# A minibinder on the loops of phospholipase A2

The surface this binder covers on phospholipase A2, from Episquamata, is made mostly of loops. Aromatic side chains and threonines lie in the middle, flanked by a glycine-rich stretch with exposed backbone and a polar segment near the C-terminus. The binder, a 77-residue miniprotein, lays its first helix across this surface, with a loop and two more helices around the edges.

Target sequence: MISTPKKFYEESKQSVLAVNGNLFQFGRMIQKLTGKTSFPHYTTYGCYCGVGGQGKPRDDTDRCCLAHDCCYEKLKDCNTNTDIYNYSIDDGVITCGEGSSCEKQICECDKTAALCLKDHLDTYNKEYRFYSDKNCQEGPMKC

Starting binder: QNDEGLSIKERLKRAYLIIYNIKEAAQKKLGFISEDQEYDWDGLTDEQKIKVMQAVKNKPEYKKAKAKVERLLKAAQ

This is the structural model for those sequences.
Amino acid sequence: MISTPKKFYEESKQSVLAVNGNLFQFGRMIQKLTGKTSFPHYTTYGCYCGVGGQGKPRDDTDRCCLAHDCCYEKLKDCNTNTDIYNYSIDDGVITCGEGSSCEKQICECDKTAALCLKDHLDTYNKEYRFYSDKNCQEGPMKC
Amino acid sequence: QNDEGLSIKERLKRAYLIIYNIKEAAQKKLGFISEDQEYDWDGLTDEQKIKVMQAVKNKPEYKKAKAKVERLLKAAQ
Repeated sequence: MISTPKKFYEESKQSVLAVNGNLFQFGRMIQKLTGKTSFPHYTTYGCYCGVGGQGKPRDDTDRCCLAHDCCYEKLKDCNTNTDIYNYSIDDGVITCGEGSSCEKQICECDKTAALCLKDHLDTYNKEYRFYSDKNCQEGPMKC
Repeated sequence: QNDEGLSIKERLKRAYLIIYNIKEAAQKKLGFISEDQEYDWDGLTDEQKIKVMQAVKNKPEYKKAKAKVERLLKAAQ
């Protein structure tokens, strides 16, 4: 168990975002690969980055998040928000480690999304941060 | 702030904006960004990030917004 000062230190560096389990791990992947903390850069970006989603994805970054949501959808029998997995990051290369079937698959979903976000940084649009779902009314999520 | 009729995503957006604005104000007050700069978390050193969080962690409005984010994220699962 990490002591309170060490946990505060690590959470302080992540800019916040009250997340536990593998969602904290995913945030670390995003930061390491993109150089951007998940908050504020991805937590409410477009129609699909962050919680939930509907409508047409706005750009390639948003499509990464749609694909991530769809990846988690395939894992209905897993605790996709809380199940801690094993992984390492070396020089921008993410390796998913040993674990349960759920843990490995969740890690692969997160790895794919983090790489996708990195690959589309060139078209990241900060005007889509804090994006209103009023602009996401084209219909429900489709995988 | 009144959240009546808003989706979970809109409520989260509002709570995140409160956190963003509080942290931005702290960055300015501590002198880590100029008054004309906007929020620049990625430009801060680890020591600067810790100082910002020490400055805001016990503010009632920050705690309220953080708790709201936590509730809404759980409800969205």

All structures and binding outcomes here come from computer prediction, and none from experiment. Each candidate is made from, and compared with, the best design so far, called the template. Mutations are always in the binder.

## The first helix and the aromatic patch

The first candidate, Y16N, is predicted to impair binding severely. In the template, this tyrosine on the first helix rests against the target's L17, F39, T43, T44 and F130. The small, polar asparagine reaches only F39 and F130, and the binder shifts, losing contacts elsewhere. The broad ring probably fills a space that an amide cannot.

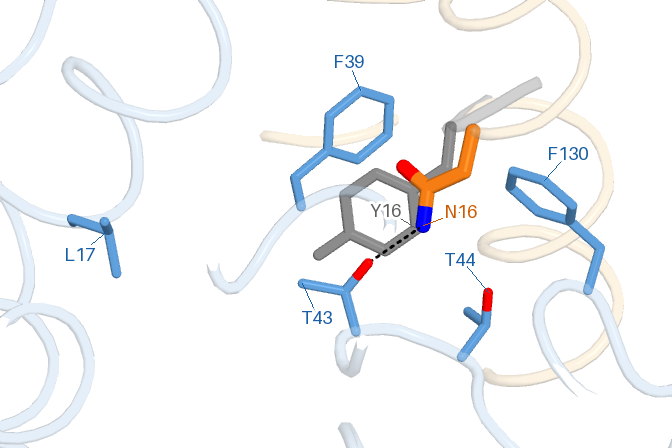
Y16N beside target L17, F39, T43, T44 and F130, with the old side chain in gray, the new one in orange and the target's residues in blue. The close-ups each come from a single predicted structure, whose polar contacts are dashed; the text follows the consensus of the predictions, so the two can differ.

Y16L is also strongly disfavored by the calculation, which finds no reliable placement for the binder. Leucine is hydrophobic but lacks tyrosine's reach and flat face, so nonpolar character alone seems insufficient.

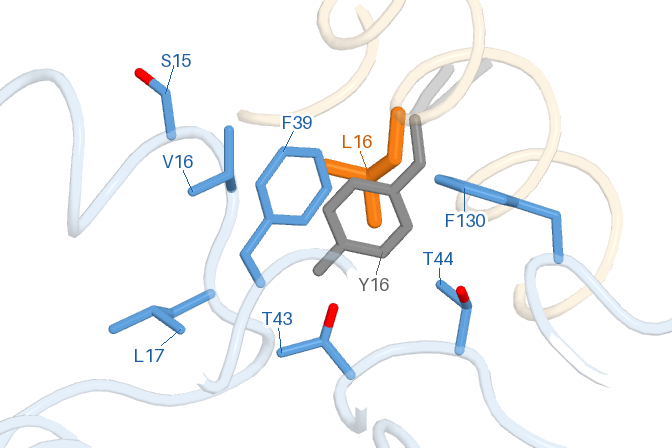
Y16L with the surrounding target residues, including F39, T43, T44 and F130.

One turn along the helix, I19M is predicted to impair binding. Isoleucine sits against the target's F39, whereas methionine only grazes F39 and V16, and the binder's Y39 loses its hydrogen bond to target S15. A compact, branched side chain may hold this spot better than a flexible one.

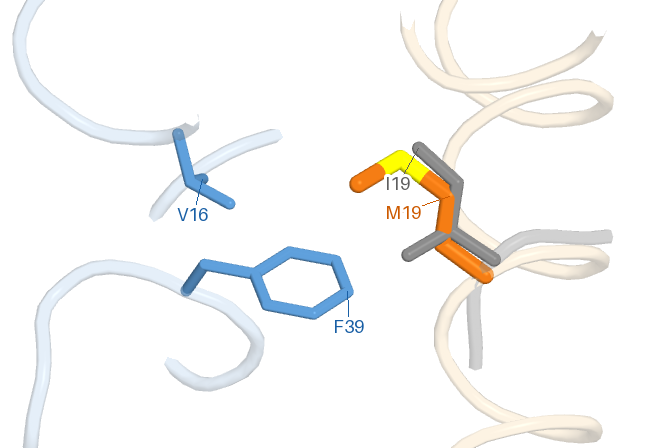
I19M near target V16 and F39.

The calculation favors L17W. Both leucine and tryptophan lie against the target's F130, so the partner is unchanged, but the larger ring system plausibly covers more of the phenylalanine. The gain comes even though the hydrogen bond from binder Y39 to target S15 disappears. This candidate becomes the template.

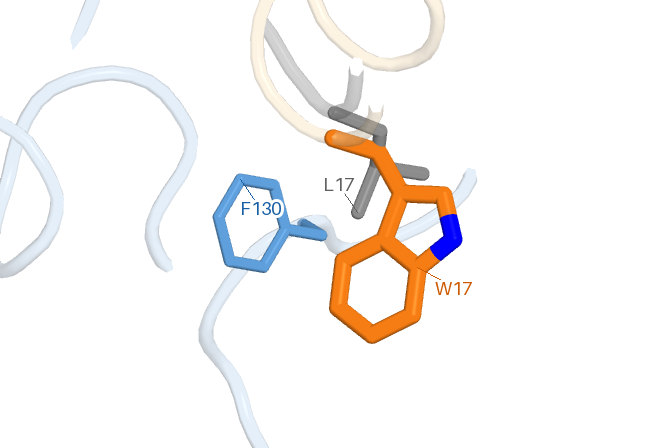
L17W next to target F130.

With the tryptophan in place, Y16N is predicted to be very damaging. The tyrosine's contacts around target F39 and F130 give way to a complex that cannot be modelled with confidence. A bigger aromatic neighbor apparently does not substitute for it.

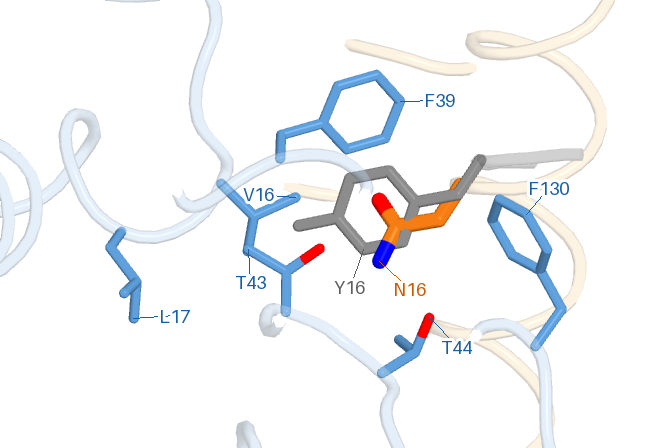
Y16N on the W17 template, among target V16, L17, F39, T43, T44 and F130.

## The polar rim

E10N is heavily disfavored by the calculation. The glutamate, early in the first helix, hydrogen-bonds to the target's S132 and to the backbone of D133, although it lies close to D133's own negative charge. Asparagine removes that repulsion, yet leaves the binder without a dependable position. The hydrogen bonds may be worth more than the repulsion costs.

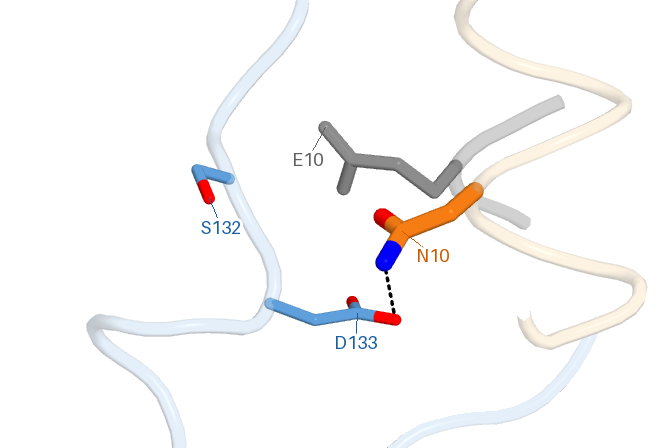
E10N beside target S132 and D133.

At the binder's C-terminus, Q77E is predicted to impair binding greatly. Glutamine touches the target's N81, while glutamate moves to N20 and forms a hydrogen bond there. Meanwhile, binder K23 loses its hydrogen bond to target S15, and binder E70 leaves target A18. The new bond may come at the price of a poorer fit elsewhere.

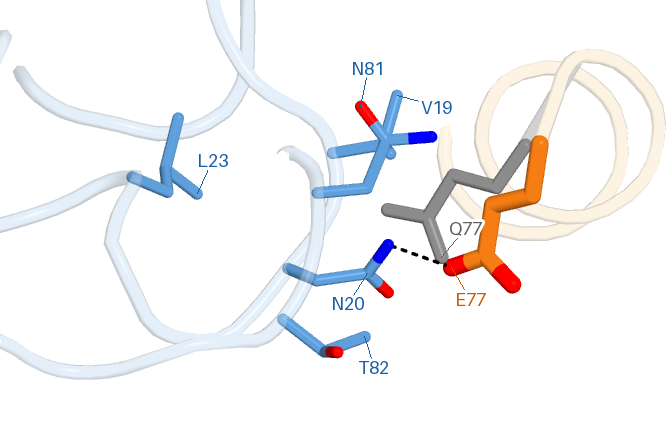
Q77E among target V19, N20, L23, N81 and T82.

## The second helix and the central patch

I50E and M53E, made together on the second helix, are predicted to improve binding. Before, I50 lies against the target's Y9 and M53 against S12. Afterward, E53 rests on target Q14, which E50 just brushes. Polar side chains may suit this edge better, but the contacts offer no clear explanation, and neither mutation can be credited alone. Both are carried into the template.

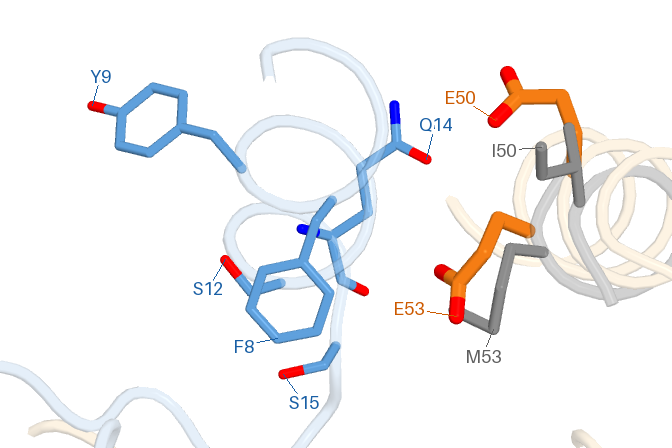
I50E and M53E near target F8, Y9, S12, Q14 and S15.

On this template, Y16L is predicted to be highly damaging. This time the complex can be read: leucine touches the target's F39, F130 and V16, but misses T43 and T44, which tyrosine reaches. Spanning both the phenylalanines and the threonines seems to matter, and new backbone hydrogen bonds elsewhere do not compensate.

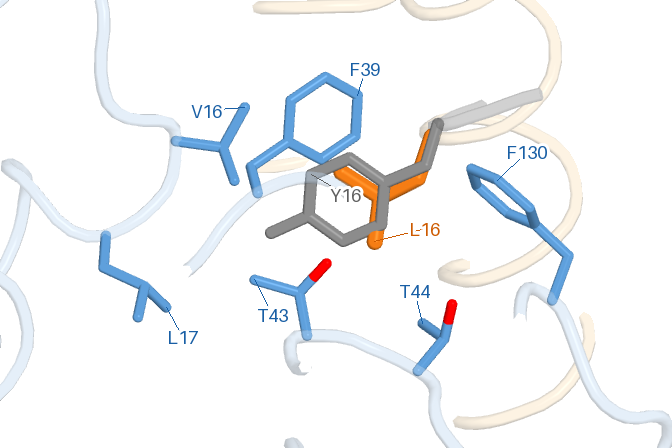
Y16L among target V16, L17, F39, T43, T44 and F130.

E50T is predicted to be tolerated, with essentially no change. The glutamate's faint contact with target Q14 is replaced by no lasting contact at all, and binder E53 also leaves Q14. This suggests that neither the charge at 50 nor the contact with Q14 contributes much. The template keeps E50.

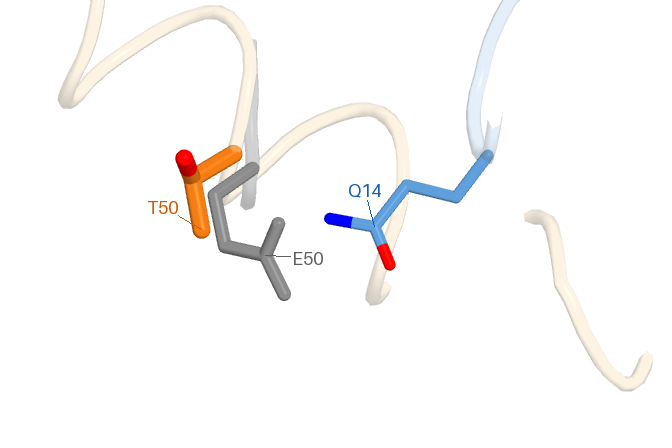
E50T near target Q14.

## Side chains around the edge of the site

The calculation disfavors E10D. Aspartate preserves the hydrogen bonds to target S132 and the D133 backbone, but now also presses against D133, with the like charges still close. Being a carbon shorter, it may have less freedom to make those bonds while avoiding the target's acid.

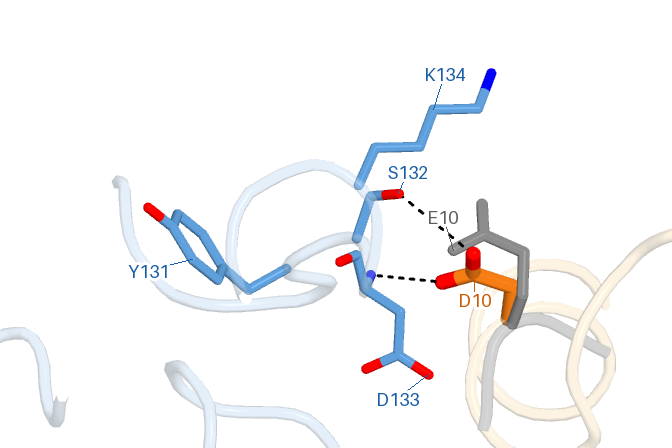
E10D beside target Y131, S132, D133 and K134.

K23L, farther along the first helix, is predicted to impair binding. Lysine lies against the target's V16, whereas leucine gives up that contact and only skims F39. Lysine's long chain may be useful here, offering a nonpolar surface while its charged tip remains in water.

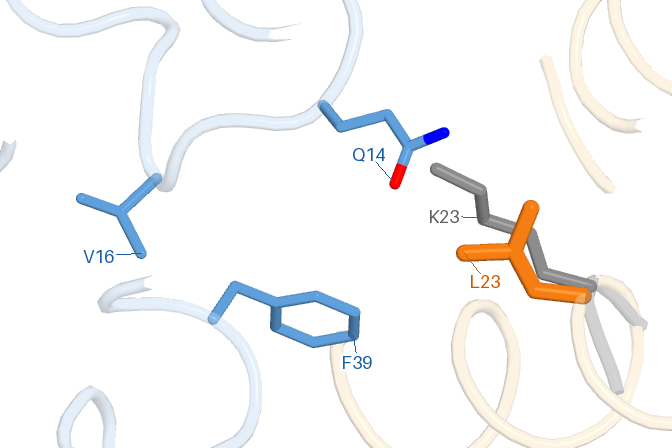
K23L near target Q14, V16 and F39.

The pair E10R and D46H is strongly disfavored by the calculation. Arginine turns the like-charge encounter with target D133 into a salt bridge, but loses the hydrogen bonds to S132 and the D133 backbone. On the second helix, D46 has no persistent partner, and histidine makes only glancing contact with target E11. The blame cannot be divided, though the salt bridge is clearly not enough to rescue the pair.

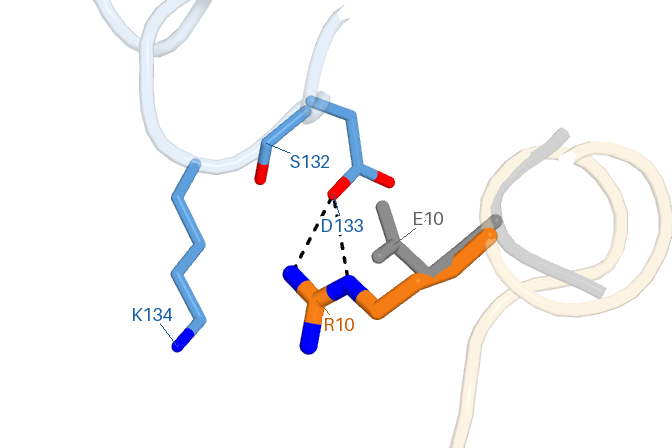
E10R beside target S132, D133 and K134.

On its own, E10S is predicted to cause a large loss of binding. Serine hydrogen-bonds to target D133 but no longer engages S132. Hydrogen bonds from binder K9 to the target's G46 backbone and from binder D42 to target T37 vanish too. Across the variants at position 10, the mildest loss comes with the one that keeps an acid and the S132 bond, suggesting that this arrangement helps seat the helix.

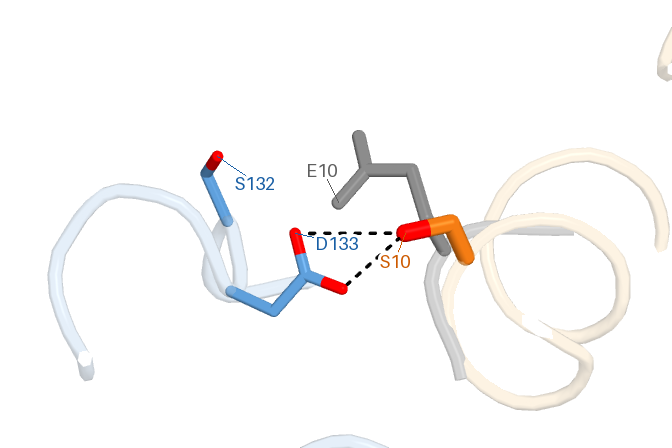
E10S beside target S132 and D133.

K49F, on the second helix, is predicted to be very damaging. The lysine has no regular contact in this template, while phenylalanine settles against the target's S12 and K13. The added contacts do not explain the loss, although a hydrophobic ring may be a poor match for such polar partners.

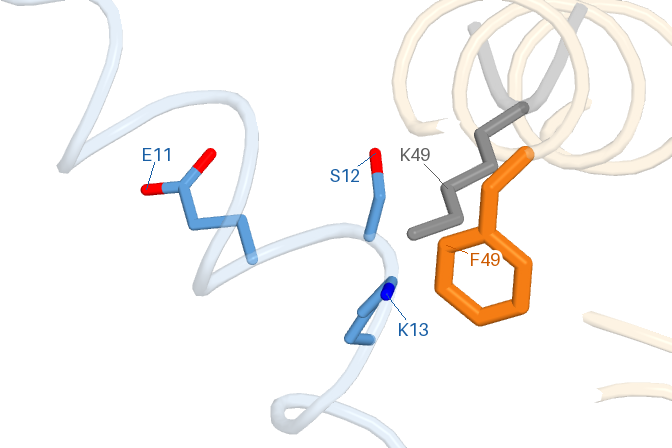
K49F near target E11, S12 and K13.

## The glycine-rich loop

A76D, at the end of the third helix, is disfavored by the calculation. Alanine and aspartate both touch the target's V51. A valine side chain offers nothing to a carboxylate, so the likely cost is partly shielding a charge from water with no partner in return.

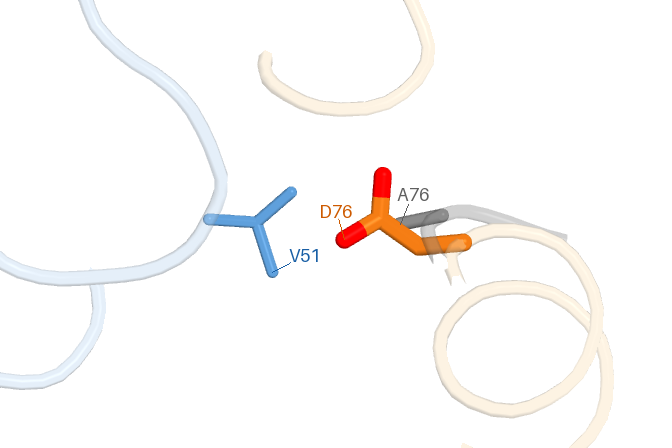
A76D next to target V51.

K9R is predicted to be advantageous. From the start of the first helix, lysine hydrogen-bonds to the backbone of target G46. Arginine keeps that bond and also engages the backbone of Y45, C49 and V51, while binder K13 gains contact with target T44 and Y131. Arginine's flat guanidinium group donates hydrogen bonds in several directions, which probably suits a loop lined with carbonyl oxygens. R9 joins the template.

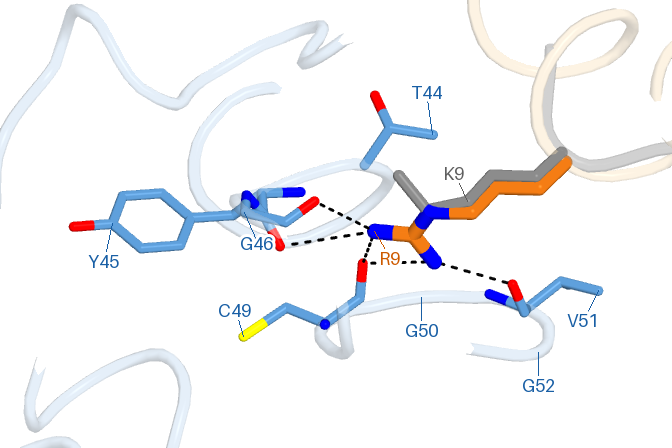
R9 replacing K9 beside the target loop that includes Y45, G46, C49 and V51.

## The third helix and the aromatic patch

E70D leaves predicted binding about where it was. Glutamate, on the third helix, touches the target's A18, and the shorter aspartate holds no contact with the target. That touch seems dispensable, and the template stays as it is.

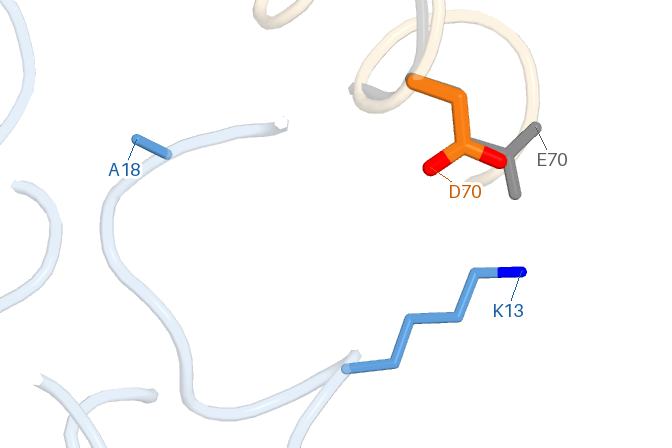
E70D near target K13 and A18.

Y16K combined with Y39L is predicted to impair binding sharply. Lysine at 16 retains target F39 and T44 but loses T43 and F130. In the binder's loop, leucine at 39 retains target P40 but loses F39. Further contacts between binder R9 and the glycine-rich loop do not make up the difference. The result fits the other replacements of Y16, but the share due to Y39L is unknown.

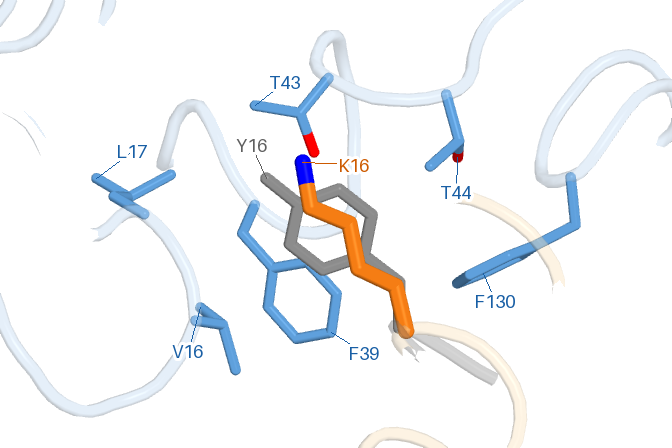
Y16K among target V16, L17, F39, T43, T44 and F130.

## What the target asks of a binder

The best design carries K9R, L17W, I50E and M53E. The calculation favors it by a wide margin over the start and models its interface with confidence.

Final binder: QNDEGLSIRERLKRAYWIIYNIKEAAQKKLGFISEDQEYDWDGLTDEQKEKVEQAVKNKPEYKKAKAKVERLLKAAQ

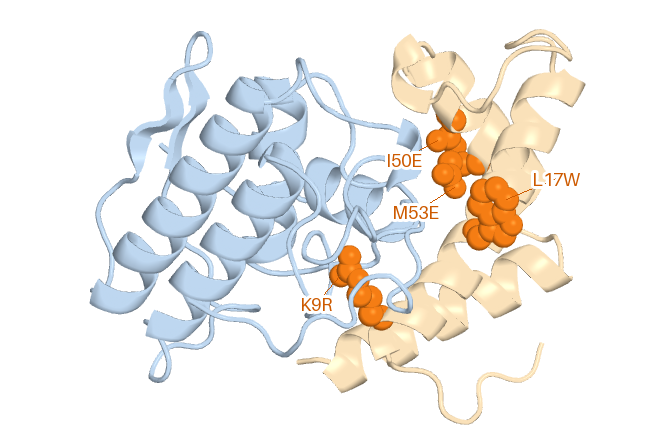
The final complex, with the target in pale blue, the binder in pale orange and the side chains that differ from the start as orange spheres.

The predictions favor an interface carried by the first helix. Position 16 calls for tyrosine, spanning the target's F39, T43, T44 and F130. Tryptophan is preferred to leucine at 17, against F130, and isoleucine to methionine at 19, against F39. Beside this nonpolar center, the calculation favors arginine at 9 for the backbone of the glycine-rich loop, and glutamate at 10 for S132 and the D133 backbone, despite the nearby negative charge.

The binder's Y20 and Y39 also cover target P40, its E38 forms salt bridges with K126 and R129, and its D42 hydrogen-bonds to T37, though none of these is tested alone. At the edges, the predictions favor lysine at 23, alanine at 76 and the glutamate pair at 50 and 53, with some latitude at 50 and 70.

The changes they argue against are giving up the ring at 16, shortening or neutralizing the acid at 10, putting a hydrophobic residue in place of K23 or K49, and placing an acid at 76 or 77. On this surface, an extra contact is not in itself a sign of better predicted binding.